The target is mitochondrial ATP synthase subunit s from Sciaridae.

Target sequence: MLLKIVGPDRLCAEWVLKNGGFVRFENQKWTIDYNALPAENYRYRIEEVDGTKSTIMAMGFDHFQNCTAIRKVTLKSCRYMENEALEKLGHLKESLCELEINGCYNVVDEGLQTLKQLTKLKKLSIENLPYVKNMKAVEEELQAALTNCVIEVKSKVSLI

Starting nanobody, numbered sequentially along the chain: EVQLVESGGGLVQAGDSLRLSCTASGRTSDIILMAWFRQAPGKEREFVSVIALRVGETDYADSVRGRFSISADSAKNTVYLQMNSLKPEDTAVYYCAVRDRVGIIRSRDLSSYDHWGQGTQVTVSS

Co-folded model of the target and the binder:
């Protein structure tokens, strides 16, 4: 087994892929196959993360630290994700422009409030978070903090 | 509980084209990958092509790259394999495969796929 020091983007990509998510590096096609990761000596930066139905959870979100190009993250049906994971999106506050959160049933009002720190966010899509108690209040507070962000909230999703 | 039905196989001459179809039915909402594999007589089943439905990304075995094209119609839960410039070495039973489980994906490996069709024969004569 080789002991290597790889860049933060390669480590993050490995974490995402190991948990069933996909990554897209700058100017590259989506990486879905673990064996298709770029060679370890190349320092491609991640631009998008699709965590749909992945098993990513808060402990792993520290992998976003020092990833400087991630502009979009999709967190759809991430059954193990909780409020702490959303707080750790703060690692991406300098680059994250788009965030989608859908069907993450362990997320409540307090978790969404941590998104106020993402001041460069331009689009926030929230759907099907049934344990958020006062979504209207959360949306108003987020909009006040994220004045240049288009916030879309949908309270229902087809579960078929 | 996913069922896969392939169609479109047949006997053709070298240089001809064929289009294979695979329609998924049953519990299809969690399908991550749809792929084609093939097995020639006396050989092991080998990867041909895959499409990742959520992002539209595709991959091909080197032996078919540039000649075969995979596409999907999500509304019909159907994947297609357009096979152009067919060669005798493309003769095989072609199998549709689906992955719907979460975890590490090795999209060219047989073990990454959870549901398989019965196969359709493609025979390319010289």

All structures and affinity changes here come from a computer model judging predicted interfaces, not from measurements.

## Trial 1: positions 54 and 104

The nanobody gets glycine in place of Arg54 and proline in place of Ile104. Arg54, in CDR2, lies against the target's Phe22 and Thr52 and forms a salt bridge with its Asp50. Ile104, in CDR3, rests on the target's Lys18 and Tyr34.

Predicted affinity is lower, so the starting design remains the baseline. Gly54 makes no lasting contact, Pro104 keeps only Lys18, and the binder's Asp30 loses its salt bridge to target Lys53. Either mutation could be responsible.

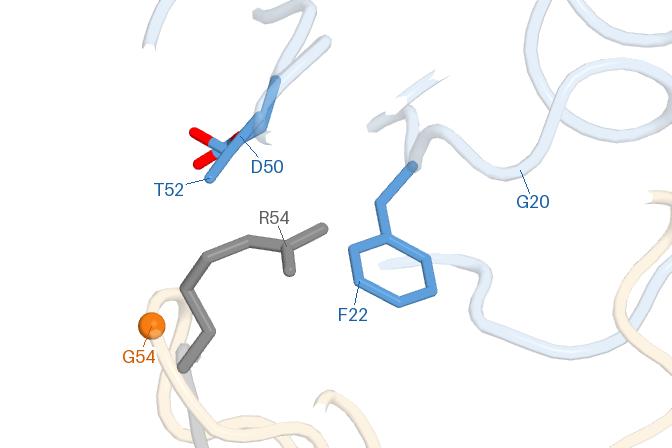
Glycine in place of Arg54 near target Phe22, Asp50 and Thr52, with the old side chain gray, the new residue orange and the target blue. In every panel, a dashed line is a polar contact in that particular model; some don't hold up in repeat predictions, and the text doesn't count them.

## Trial 2: position 107

Tyrosine goes in place of Ser107, a CDR3 residue that hydrogen bonds to target Asp33 through both backbone and side chain.

Predicted affinity is higher, and this becomes the baseline. Tyr107 keeps the backbone bond, gives up the side-chain one and leans on target Ile32 as well as Asp33. Covering that hydrophobic loop residue probably outweighs the lost bond.

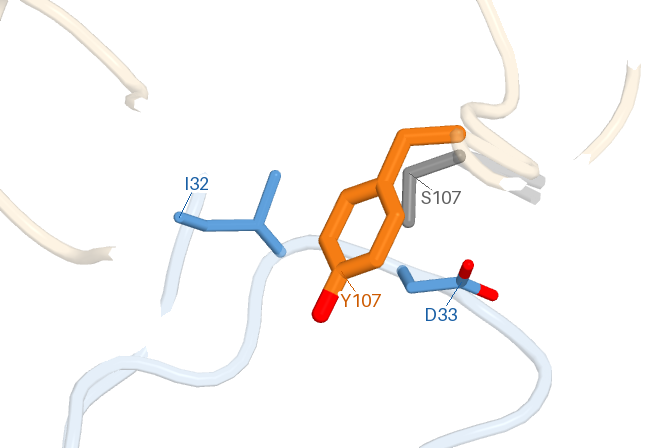
Tyrosine in place of Ser107, beside target Ile32 and Asp33.

## Trial 3: positions 29 and 54

This trial pairs tyrosine in place of Ser29 with alanine in place of Arg54. The backbone of Ser29, in CDR1, hydrogen bonds to target Lys53, while Arg54 spans the target's Phe22, Asp50 and Thr52.

With predicted affinity about the same, the baseline stays. Tyr29 keeps the backbone bond, lies along Lys53 and hydrogen bonds to target Ser77. Ala54 reaches only Thr52, and the salt bridge from binder Asp30 disappears. Gains and losses may cancel, or neither may matter much.

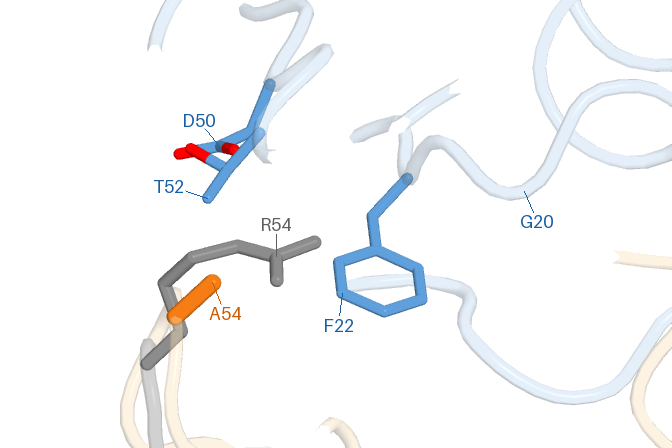
Alanine in place of Arg54, with target Phe22, Asp50 and Thr52.

## Trial 4: position 54

Next is lysine in place of Arg54, keeping a positive charge where the binder meets the target's Phe22, Asp50 and Thr52.

The swap gives lower predicted affinity and is dropped. Lys54 retains those partners and the salt bridge, and even adds a hydrogen bond to the backbone of Thr52. The contacts do not explain the loss.

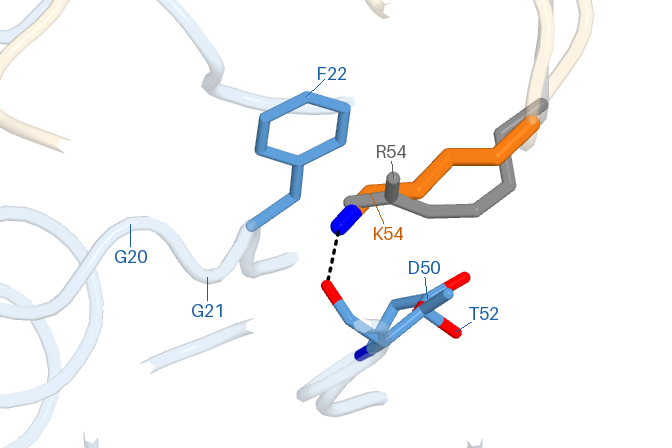
Lysine in place of Arg54, facing target Phe22, Asp50 and Thr52.

## Trial 5: position 29

The binder takes threonine in place of Ser29, whose backbone hydrogen bonds to target Lys53.

Predicted affinity is essentially unchanged, and serine stays. Thr29 makes the same bond, which presumably has little to do with the side chain.

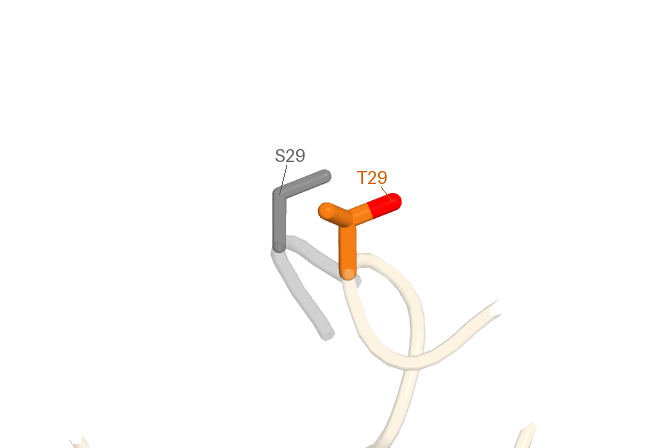
Threonine in place of Ser29, with no target residue near enough to draw.

## Trial 6: position 104

Here the mutation is tyrosine in place of Ile104, which sits against Lys18 and Tyr34 in the target's helices.

Predicted affinity comes out lower, so isoleucine is kept. Tyr104 holds both partners and also reaches target Leu17. The wider contact brings no benefit, perhaps because a compact aliphatic group fits this spot better than a ring.

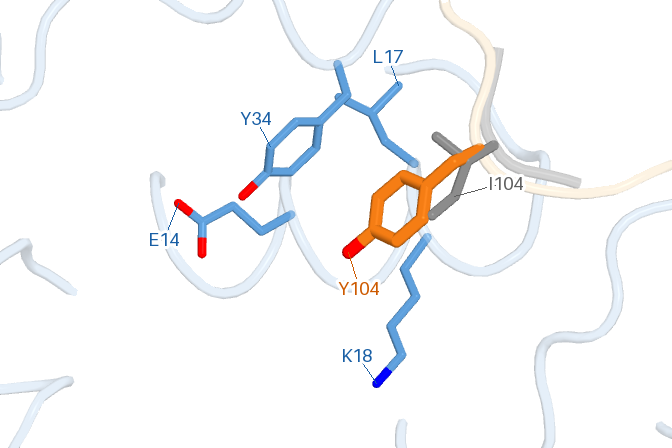
Tyrosine in place of Ile104, near target Leu17, Lys18 and Tyr34.

## Trial 7: positions 55 and 107

Two mutations come together: tyrosine in place of Val55 and alanine in place of Tyr107. Val55, in CDR2, touches the target's Phe22 and Trp30, and Tyr107 covers its Ile32 and Asp33.

The pair has higher predicted affinity, and both mutations enter the baseline. Tyr55 keeps the aromatic neighbours and extends to target Asp50, hydrogen bonding with it. Ala107 leaves Ile32 but retains the backbone bond to Asp33, while binder Asp59 now sits close to that like-charged residue.

Tyrosine looks well suited to position 55, with a ring for the aromatic patch and a hydroxyl for the acid beside it. Still, this trial cannot divide the credit between the mutations.

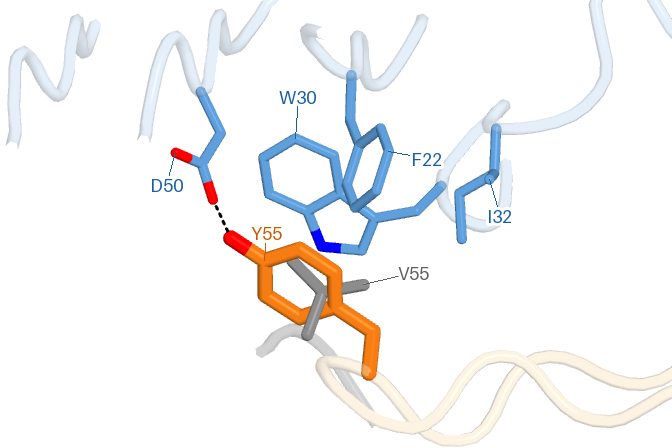
Tyrosine in place of Val55, among target Phe22, Trp30, Ile32 and Asp50.

## Trial 8: position 54

Proline goes in place of Arg54, which now rests on the target's Phe22 and Thr52 and still pairs with its Asp50.

There is no real change in predicted affinity, and the baseline keeps arginine. Pro54 touches only Phe22, which binder Tyr55 lets go of, and binder Ala52 meets target Ile32. The salt bridge therefore seems dispensable, at least with Tyr55 present.

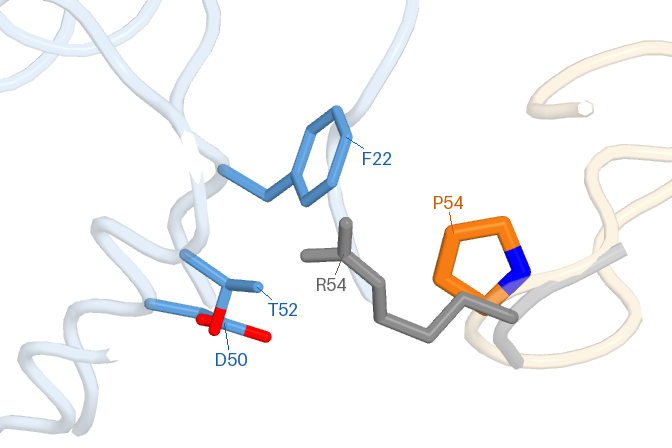
Proline in place of Arg54, alongside target Phe22, Asp50 and Thr52.

## Trial 9: position 55

The binder receives tryptophan in place of Tyr55, the residue that lies on target Phe22 and Trp30 and hydrogen bonds to target Asp50.

Predicted affinity is much lower, so tyrosine stays. Trp55 touches the same residues plus target Ile32, but the hydrogen bond is gone and binder Arg54 comes off Phe22. The missing hydroxyl, the extra bulk or both could account for the drop.

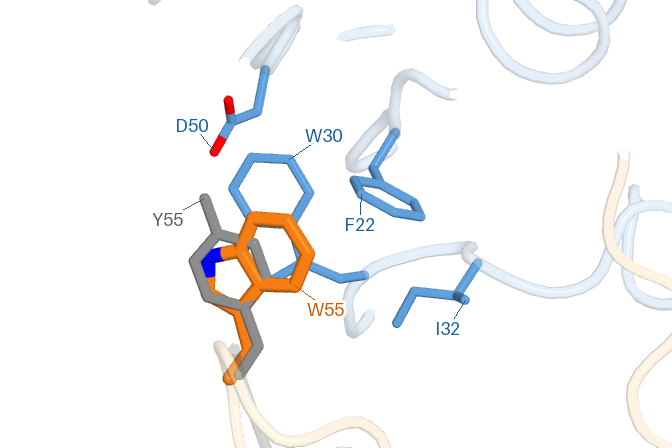
Tryptophan in place of Tyr55, with target Phe22, Trp30, Ile32 and Asp50.

## Trial 10: position 107

This trial puts lysine in place of Ala107, which touches target Asp33 and bonds to it through the backbone.

The result is far lower predicted affinity, and alanine is retained. Lys107 keeps the same contacts but forms no salt bridge, and binder Glu57 loses touch with target Ile32. Size alone is an unlikely cause, since tyrosine fitted here earlier. An unpaired charge at the interface may be costly, though the contacts leave so large a loss unexplained.

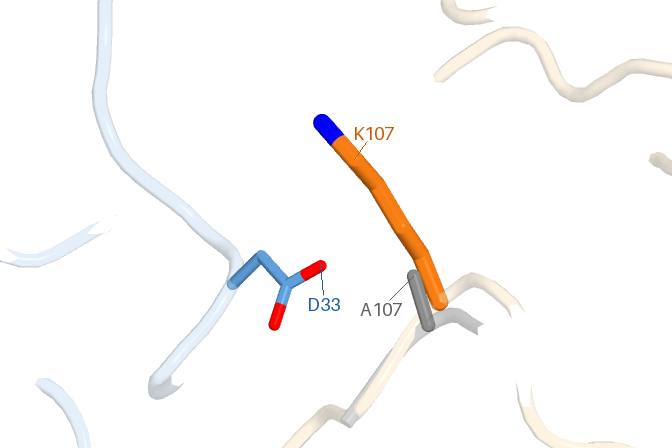
Lysine in place of Ala107, next to target Asp33.

## Trial 11: positions 55 and 105

The mutations are glutamate in place of Tyr55 and glutamate in place of Ile105. Tyr55 engages the target's Phe22, Trp30 and Asp50, while Ile105, in CDR3, makes a backbone-to-backbone hydrogen bond with its Tyr34.

Predicted affinity is much lower, and neither is kept. The model cannot place this binder reliably, so there are no new contacts to trust. Glu55 would plausibly be repelled by Asp50 and sit poorly among aromatic rings, but Glu105 may contribute too.

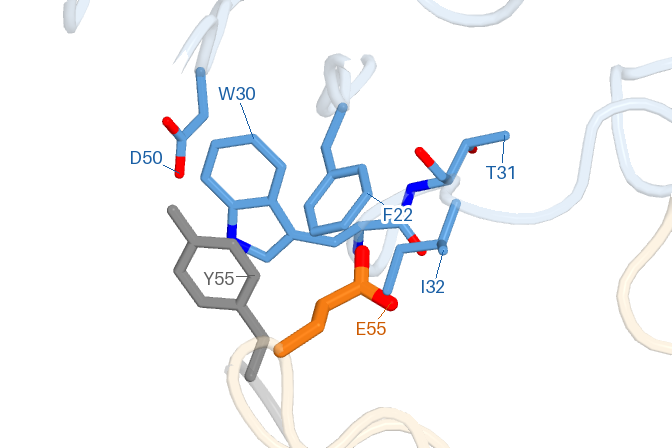
Glutamate in place of Tyr55, overlaid on the baseline's pose near target Phe22, Trp30, Ile32 and Asp50.

## Trial 12: positions 104 and 108

In CDR3, phenylalanine goes in place of Ile104 and lysine in place of Arg108. Ile104 contacts the target's Lys18 and Tyr34, whereas Arg108 only grazes its Asp33.

The baseline stands, as predicted affinity is far lower. Both new residues keep the old partners, but binder Arg106 loses its contact with target Asn35. A ring at 104 may shift the loop, which would agree with the tyrosine result, although an effect of Lys108 cannot be excluded.

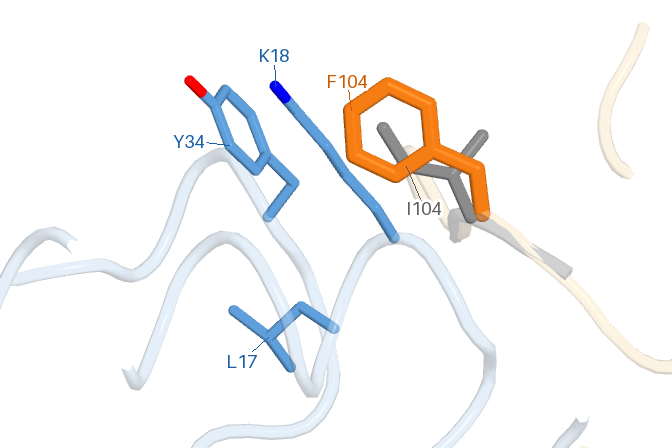
Phenylalanine in place of Ile104, beside target Leu17, Lys18 and Tyr34.

## Trial 13: position 54

Now it is tyrosine in place of Arg54, the neighbour of target Phe22 and Thr52 and salt-bridge partner of target Asp50.

This variant has lower predicted affinity and is set aside. Tyr54 merely brushes the target's Asp50, Thr52 and Lys76. Proline also gave up the salt bridge, without a penalty, so a poor fit for the large ring is the likelier reason.

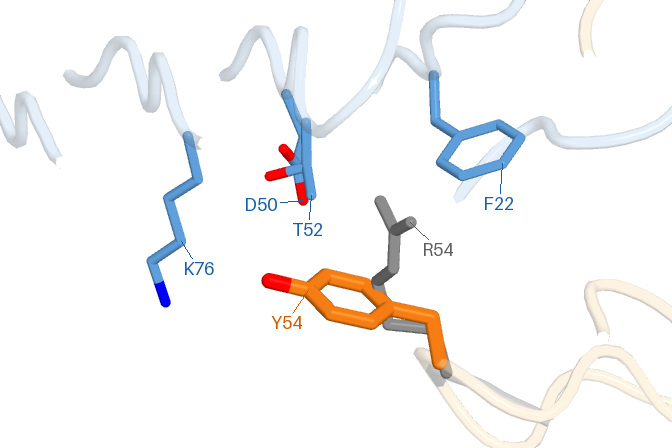
Tyrosine in place of Arg54, with target Phe22, Asp50, Thr52 and Lys76.

## Trial 14: positions 33 and 55

The binder gets proline in place of Leu33 and phenylalanine in place of Tyr55. Leu33, in CDR1, is in faint contact with target Ile32. Tyr55 sits on the target's Phe22 and Trp30 and bonds to its Asp50.

Predicted affinity ends up much lower, leaving the baseline as it was. Pro33 has no stable contact, and Phe55 keeps tyrosine's neighbours and adds target Ile32, but cannot make the hydrogen bond. As with tryptophan, this suggests the hydroxyl matters, though proline could also be distorting CDR1.

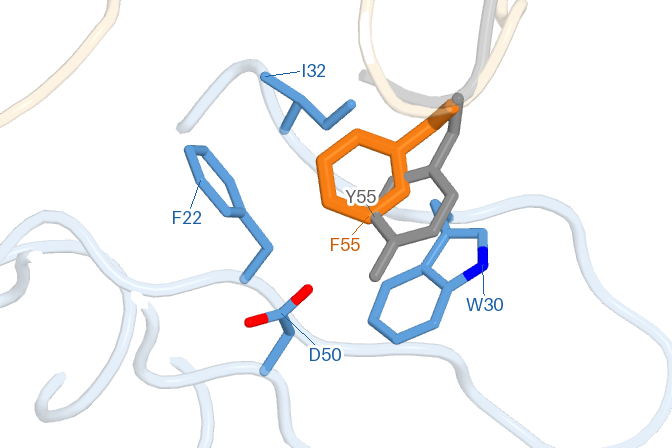
Phenylalanine in place of Tyr55, among target Phe22, Trp30, Ile32 and Asp50.

## Trial 15: positions 55 and 102

Asparagine in place of Tyr55 is combined with tyrosine in place of Val102. Tyr55 spans the target's Phe22, Trp30 and Asp50, while Val102, in CDR3, skims its Asn19, Gly20 and Lys53 through Thr55.

Predicted affinity is far lower, and both mutations are discarded. Asn55 touches only Phe22. Tyr102 settles against the target's Lys53, Ser54, Thr55 and Arg79, and binder Glu57 gains a salt bridge to target Lys29. Losing Tyr55's ring and hydrogen bond probably outweighs these additions, but Tyr102 is not tested alone.

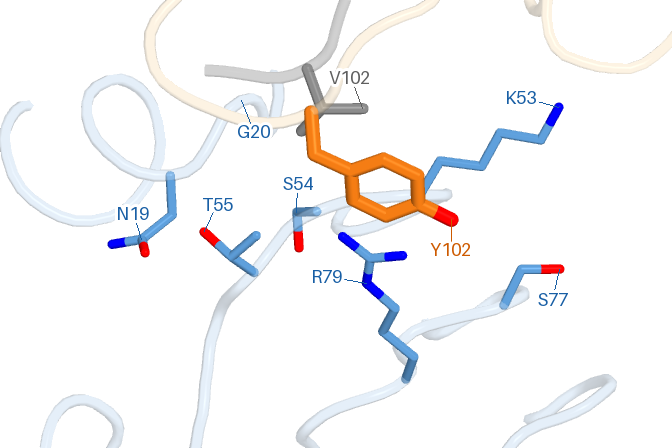
Tyrosine in place of Val102, near target Lys53, Ser54, Thr55 and Arg79.

## The resulting design and what the target wants

The best design is the one from trial 7, with tyrosine in place of Val55 and alanine in place of the original Ser107. Its predicted affinity is higher than the starting design's, and its interface is modelled with confidence.

Final sequence: EVQLVESGGGLVQAGDSLRLSCTASGRTSDIILMAWFRQAPGKEREFVSVIALRYGETDYADSVRGRFSISADSAKNTVYLQMNSLKPEDTAVYYCAVRDRVGIIRARDLSSYDHWGQGTQVTVSS

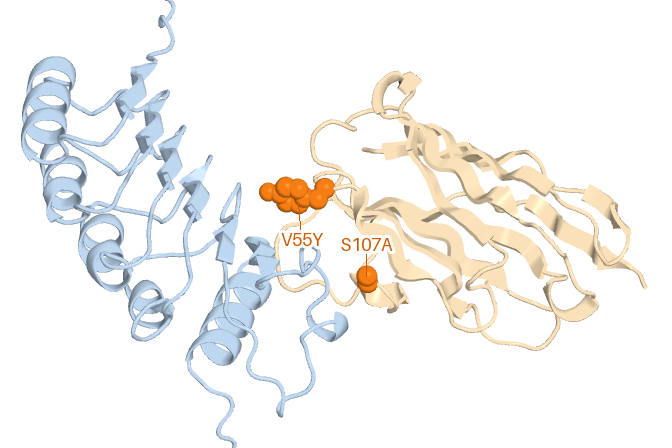
The whole final complex, with the target pale blue, the binder pale orange and the side chains that differ from the start as orange spheres.

The predictions favor tyrosine at binder position 55, with its ring against target Phe22 and Trp30 and its hydroxyl at target Asp50. Every variant that replaces it has much lower predicted affinity, though only tryptophan is tested alone. At binder position 54, arginine and proline fare similarly, while lysine and tyrosine are best avoided.

In CDR3, the predictions favor isoleucine over aromatic rings at 104, against target Lys18 and Tyr34. Position 107 keeps its backbone bond to target Asp33 and suits an uncharged side chain such as alanine or tyrosine, with lysine strongly disfavored.

The binder's other modelled anchors are Asp30 with target Lys53, Glu57 with the backbone of target Trp30, Ile105 with the backbone of target Tyr34, and Arg106 with target Asn35. None is probed alone, so preserving them is the cautious choice. Extra contacts or a conserved charge are not enough by themselves to raise predicted affinity for this target.